# Nanobody swaps against an Ignicoccus ArsR family regulator

The target is an ArsR family transcriptional regulator from Ignicoccus, possibly just one domain of it. The starting nanobody sits mainly against a helix with exposed nonpolar side chains and reaches nearby strands. All structures and binding effects described here are computed predictions, and none has been measured.

Target sequence: MGTDKTRTWRSRPLAFMIYNLITAKGSVKLSELQESLSYVPPFKDAGISKTELLKALMYLELNGLVHVRRDRSDYIITLLEKAPSQS

Starting nanobody: QVQLQESGGGLVQAGGSLRLSCAASAAIGIRLNMGWYRQAPGKERAAAAAATFERVGFAADSVKGRFTISRDNAKNTVYLQMNSLKPEDTAVYYCAAADPGLFDALYWGQGTQVTVSS

Numbering runs sequentially along each chain rather than following an antibody scheme. Each candidate is built on and compared with the template, the best design so far. Swaps are always in the binder.

## A50F

Ala50 in CDR2 grazes the target's Leu62. How does phenylalanine fare there?

It underperforms badly in silico. No reliable binding pose emerges, probably because the ring is too large for the space.

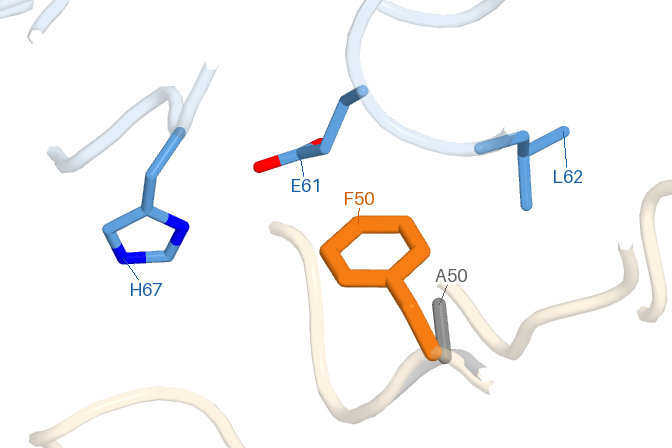
A50F near target Glu61, Leu62 and His67, with the old side chain gray, the new one orange and target residues blue. Only one of the repeated predictions is pictured each time, with dashes for its possible hydrogen bonds; some don't hold up in repeat predictions, and the text doesn't count them.

## A50T

What if the same Ala50, lightly touching target Leu62, becomes threonine?

The candidate outperforms the template in silico and replaces it. The binder shifts, its Phe58 leaves target Glu61, and Thr50 packs against Leu62. A small branched side chain seems to fill the gap.

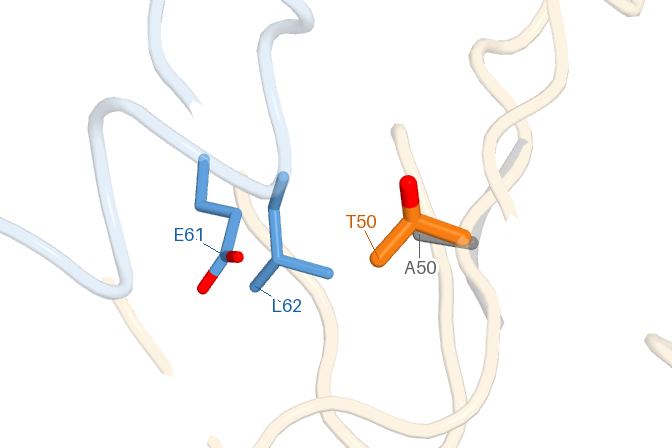
A50T beside target Glu61 and Leu62.

## L106I

Leu106 in CDR3 forms a backbone hydrogen bond with target Trp9 and packs against Trp9, Lys55, Met58 and Tyr59. What does isoleucine do?

The two come out level, so the template stays. In a shifted pose, Ile106 trades Trp9 and Lys55 for target Leu62, while binder Pro100 and Asp104 gain hydrogen bonds. Gains and losses may cancel.

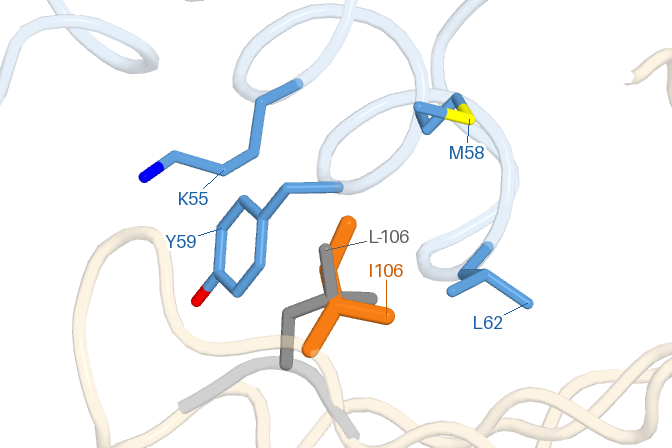
L106I with target Lys55, Met58, Tyr59 and Leu62.

## A105G and Y107T

In CDR3, Ala105 rests on target Arg10, and Tyr107 on target Thr6 and Thr8. What follows when both shrink?

The pair underperforms in silico. The pose moves, Gly105 only brushes target Tyr59, and Thr107 finds no lasting partner. Lost packing or a looser loop could be responsible, but the swaps cannot be separated.

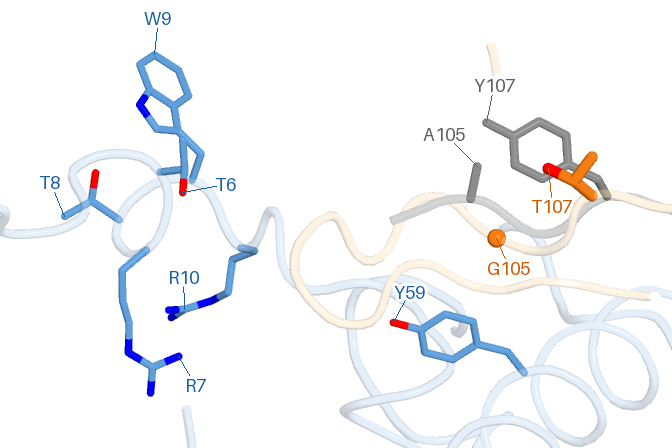
A105G and Y107T with target Thr6 through Arg10 and Tyr59.

## F58L and L106N

Phe58 in CDR2 lies against target His67, while Leu106 touches target Trp9, Lys55, Met58 and Tyr59. How do leucine and asparagine compare?

Together they underperform in silico. With the binder repositioned, Leu58 merely skims target His67 and Leu80. Asn106 keeps the Trp9 backbone bond but loses Lys55 and Met58. Either swap may cost nonpolar packing.

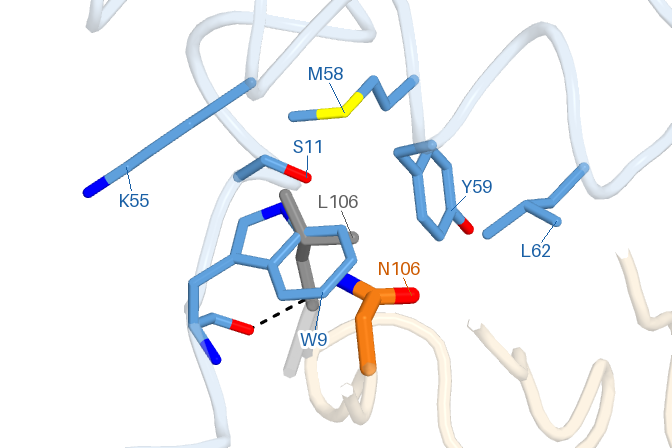
L106N with target Trp9, Lys55, Met58 and Tyr59.

## T50S

Thr50 packs against target Leu62. What happens with serine, one methyl group smaller?

In silico, it underperforms by a wide margin and yields no dependable pose. Since alanine is tolerated, size alone cannot explain this. A hydroxyl without threonine's methyl may be too polar beside leucine.

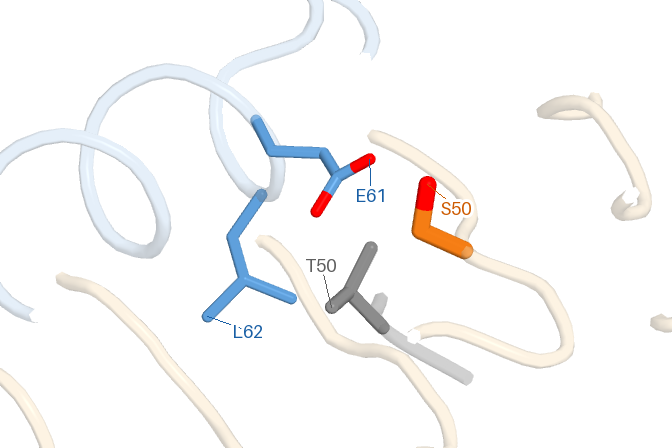
T50S beside target Glu61 and Leu62.

## Y107R

Tyr107 leans on target Thr6 and Thr8. How does arginine fare in its place?

This candidate underperforms in silico. Arg107 makes no consistent contact, and the displaced binder loses packing on target Leu62 and His67, though it gains some on Arg12. The flat ring may help hold this pose.

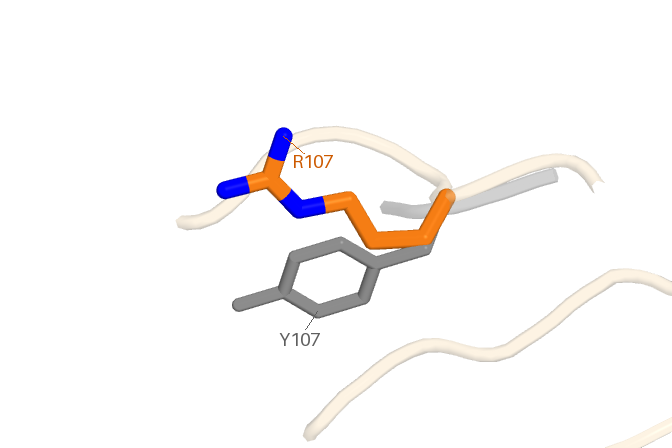
Y107R, with no target residue close enough to draw.

## F103W

Phe103 in CDR3 just reaches target Arg10. What comes of tryptophan?

It outperforms the template in silico and is carried forward. In a new pose, Trp103 packs against target Pro13, Ala15, Phe16, Tyr59 and Leu60, and binder Asp104 hydrogen-bonds to the backbone of target Leu14 and Ala15. The broader ring probably anchors the loop in this nonpolar patch.

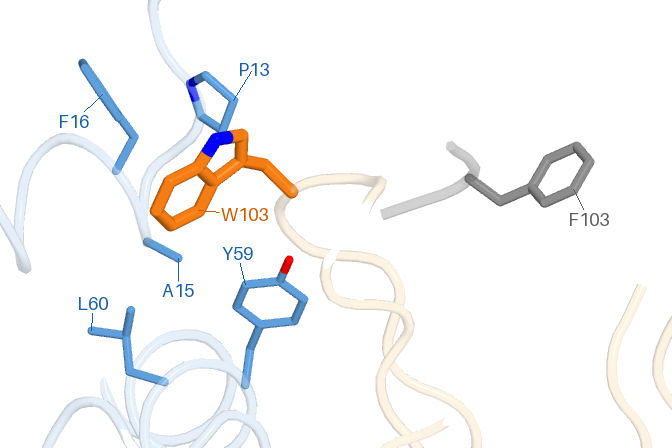
F103W with target Pro13, Ala15, Phe16, Tyr59 and Leu60.

## P100I

Pro100 in CDR3 lightly touches target Tyr59 and Asn63. What does isoleucine change?

The candidate underperforms severely in silico. Ile100 makes the same faint contacts, so these do not explain the drop. Proline's constrained backbone may be shaping the loop.

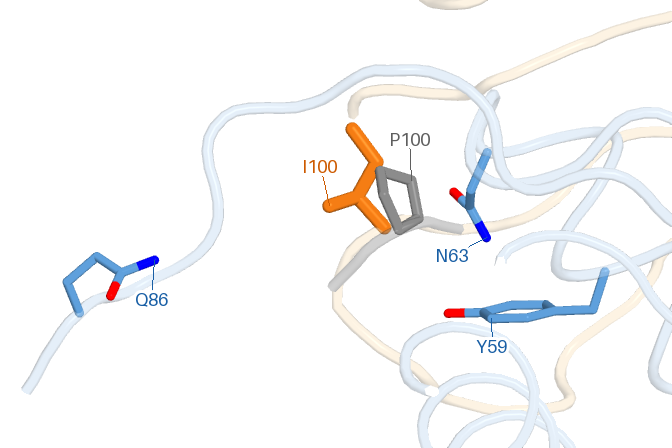
P100I near target Tyr59, Asn63 and Gln86.

## A96F and L102R

In CDR3, Ala96 sits against target Leu62, and the Leu102 backbone hydrogen-bonds to target Tyr59. How do phenylalanine and arginine fare?

They underperform heavily in silico, leaving no credible pose. Crowding at Leu62 is a plausible cause, but the added charge could also matter.

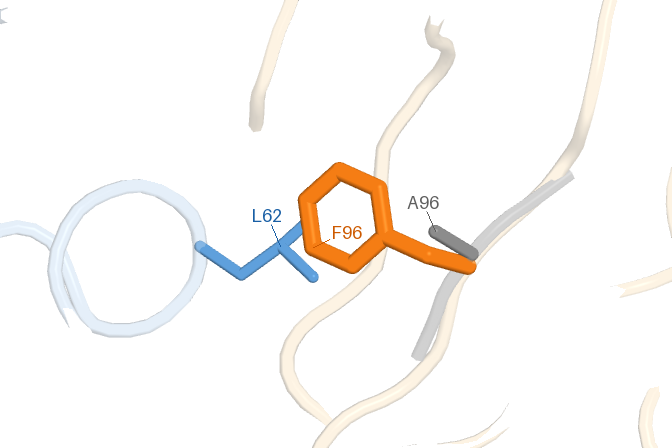
A96F beside target Leu62.

## G57S and W103F

Gly57 in CDR2 has no regular target partner, while Trp103 covers the patch around target Phe16 and Tyr59. What do serine and phenylalanine bring?

The combination underperforms in silico. Ser57 stays unengaged, the pose changes, Phe103 packs only on target Ala15, and binder Asp104 loses both bonds to the target backbone. This fits the earlier gain from tryptophan, though serine may contribute.

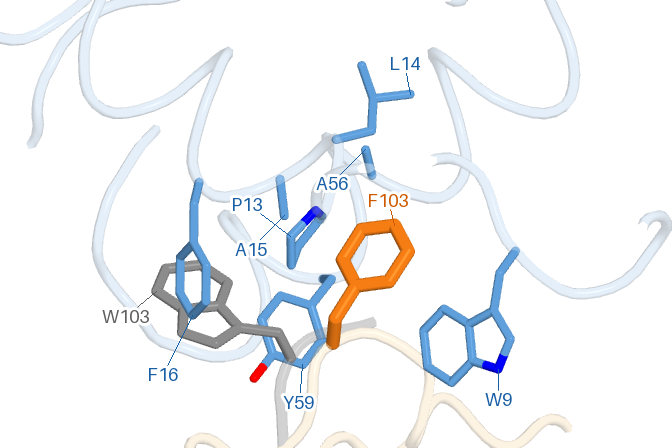
W103F with target Pro13, Ala15, Phe16 and Tyr59.

## T52M

Thr52 in CDR2 skims target Leu62, Asn63 and Gly64. What does the longer methionine do?

It ties with the template and is not kept. The binder moves, and Met52 and nearby residues engage target Lys50, while binder Glu44 loses its salt bridge to that lysine and its hydrogen bond to Tyr75. One set of contacts seems to replace another.

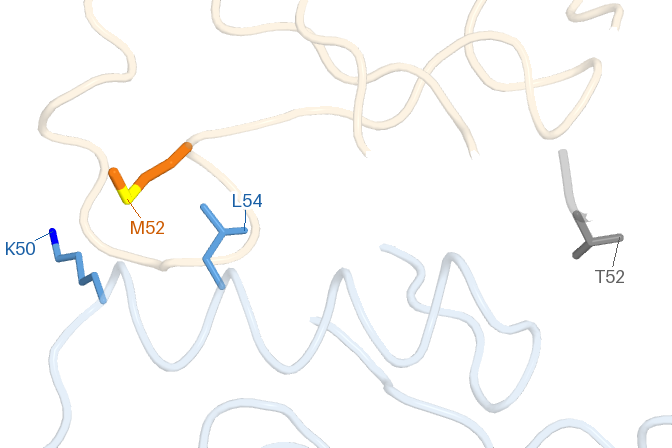
T52M near target Lys50 and Leu54.

## E54G

Glu54 in CDR2 brushes target Ser85 and Gln86. What if its side chain goes?

The prediction hardly changes, and the template stands. Gly54 has no stable contact. Binder Thr52 gains a hydrogen bond to the target's Leu62 backbone while binder Tyr37 and Glu44 each lose one, apparently an even exchange.

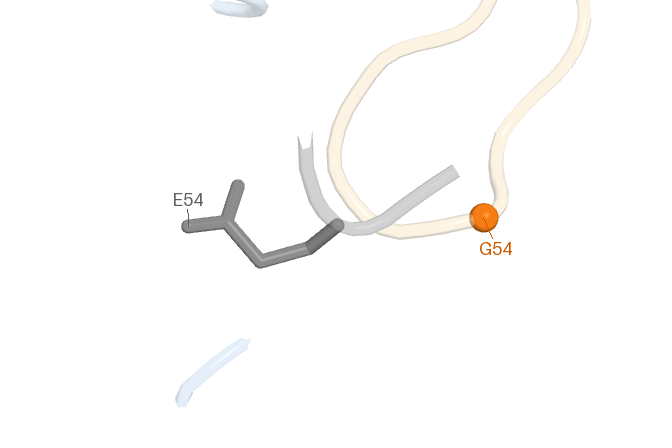
E54G, with no target residue within drawing range.

## F58R and A105S

Phe58 now only grazes target His67, and Ala105 target Tyr59. How do arginine and serine compare?

The pair outperforms the template in silico and takes its place. Arg58 packs on target Leu80, presumably through its long aliphatic stem, while Ser105 still just brushes Tyr59. Binder Pro100 replaces Asp99 in bonding to Tyr59, and binder Leu106 packs on target Met58. This comparison alone credits neither swap.

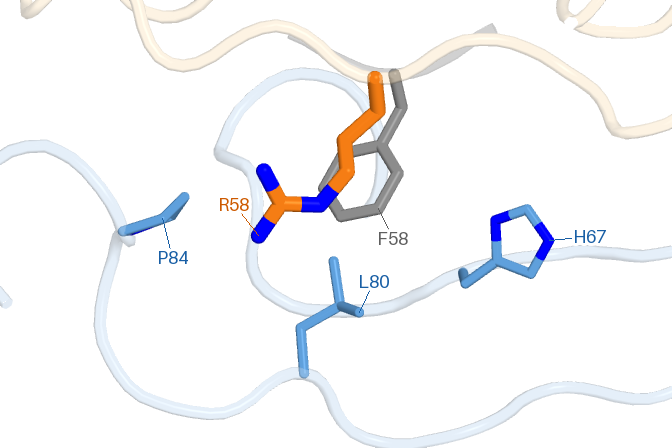
F58R with target His67, Leu80 and Pro84.

## E54G with Arg58 and Ser105

On this template, Glu54 lightly touches target Ser85. What does glycine do here?

The result is again a draw, and glutamate stays. Gly54 is unengaged, while binder Thr52 gains contacts with target Leu62, Asn63 and Gly64. The acidic side chain appears dispensable.

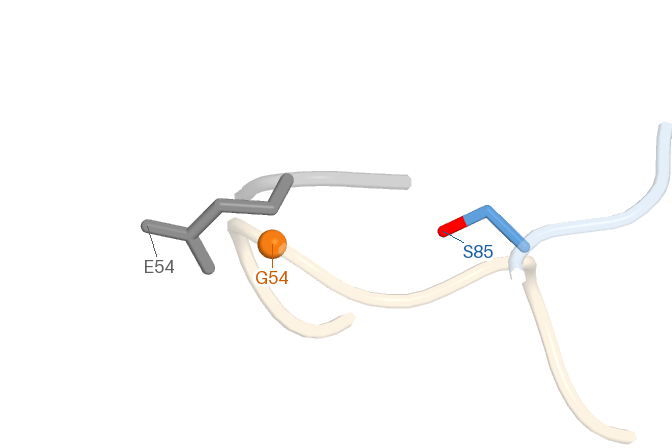
E54G near target Ser85.

## S105A

Ser105 makes only glancing contact with target Tyr59. What happens on returning to alanine?

The candidate underperforms in silico, so serine contributes to the template's standing. Ala105 touches Tyr59 just as lightly, but the Tyr59 bond reverts from binder Pro100 to Asp99, and binder Leu106 leaves target Met58. Serine probably acts through loop shape.

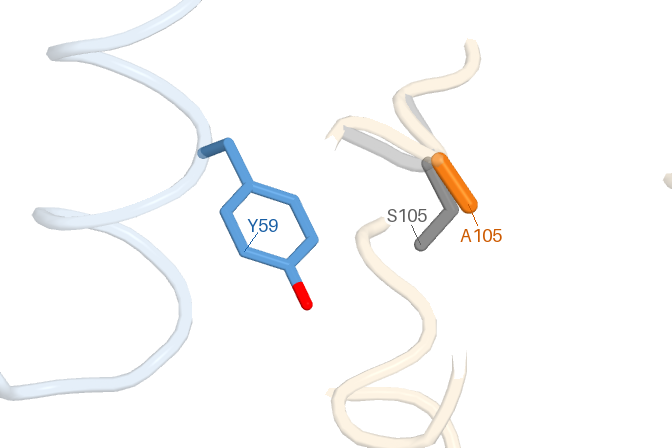
S105A near target Tyr59.

## V56R

Val56 in CDR2 packs against target Ala83. How does arginine fare?

It performs on a par with the template, which remains. Arg56 only skims Ala83, suggesting that this peripheral packing counts for little.

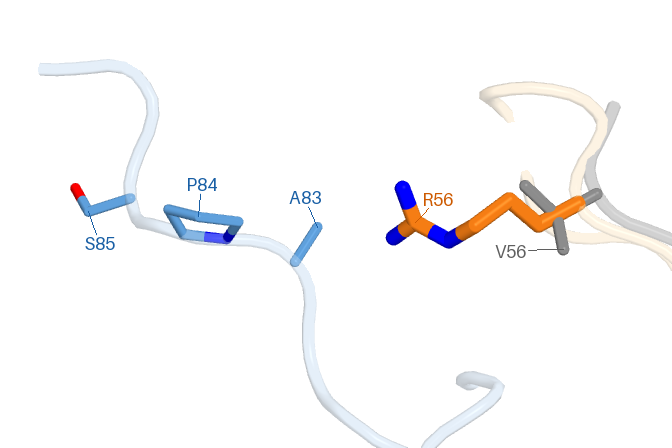
V56R near target Ala83, Pro84 and Ser85.

## E54Q

Glu54 sits at the fringe of target Ser85. What does removing its charge with glutamine do?

Little changes in silico, and the swap is dropped. Gln54 has no steady partner, though binder Asp104 gains packing on target Leu14. As with glycine, the charge seems unimportant.

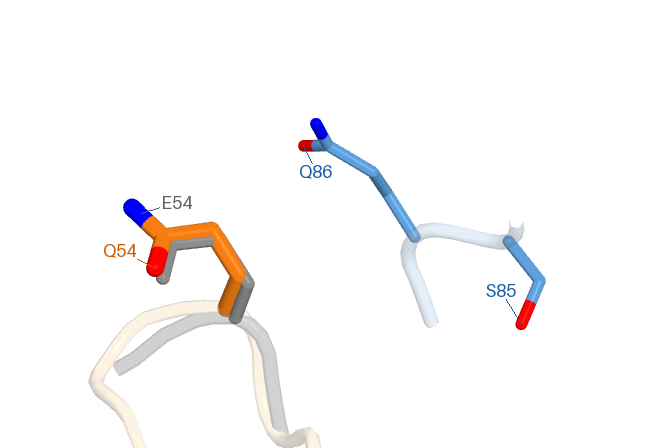
E54Q near target Ser85 and Gln86.

## L102V

Leu102 hydrogen-bonds through its backbone to target Tyr59. What follows with the shorter valine?

The candidate matches the template without displacing it. Val102 keeps the bond, and binder Asp104 again packs on target Leu14. A backbone contact plausibly tolerates this modest side-chain change.

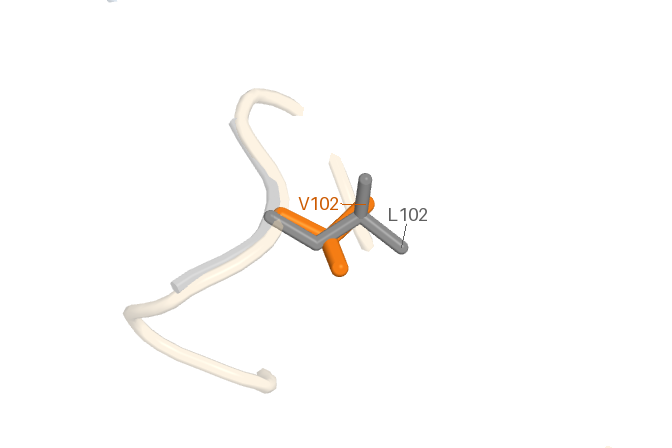
L102V, with no target residue near enough to show.

## The best design

The best design carries A50T, F58R, F103W and A105S. It far outperforms the starting nanobody in silico, and its interface is predicted with confidence.

Final sequence: QVQLQESGGGLVQAGGSLRLSCAASAAIGIRLNMGWYRQAPGKERAAAATATFERVGRAADSVKGRFTISRDNAKNTVYLQMNSLKPEDTAVYYCAAADPGLWDSLYWGQGTQVTVSS

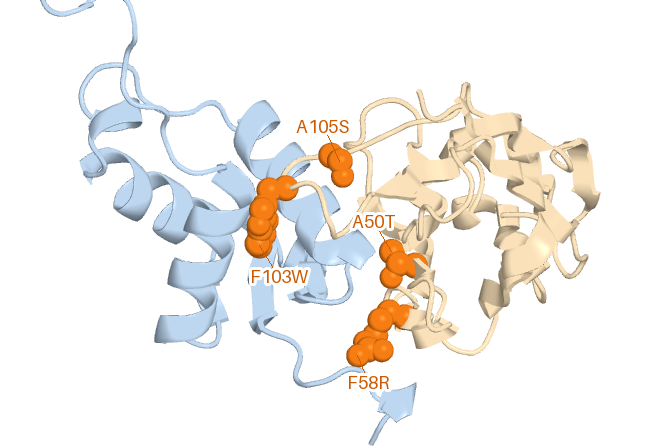
The whole complex, with the target pale blue, the binder pale orange and side chains that differ from the start as orange spheres.

## What this target wants

The predictions favor close nonpolar packing on the target's Met58, Tyr59 and Leu62, supplied by binder Tyr37, Thr50, Ala96, Ala98, Leu106 and Trp108. Binder position 50 does best with threonine, and position 103 with tryptophan, which covers target Pro13, Ala15, Phe16 and Tyr59.

Polar contacts surround this core in the model. Binder Asn33 bonds to target Asn63, Tyr37 to target Glu61, and Glu44 to target Lys50 and Tyr75. Binder Asp104 holds the target's Leu14 and Ala15 backbone, and the backbone of binder Pro100 and Leu102 engages target Tyr59.

In CDR3, the predictions also favor Pro100 and Ser105, probably for loop shape, and Tyr107 over arginine. Binder Arg58 reaches target Leu80, but its separate benefit is unproven. Binder positions 52, 54, 56 and 102 each tolerate at least one alternative, as does 106 with isoleucine. The changes to avoid most are phenylalanine or serine at 50, isoleucine at 100, and A96F combined with L102R.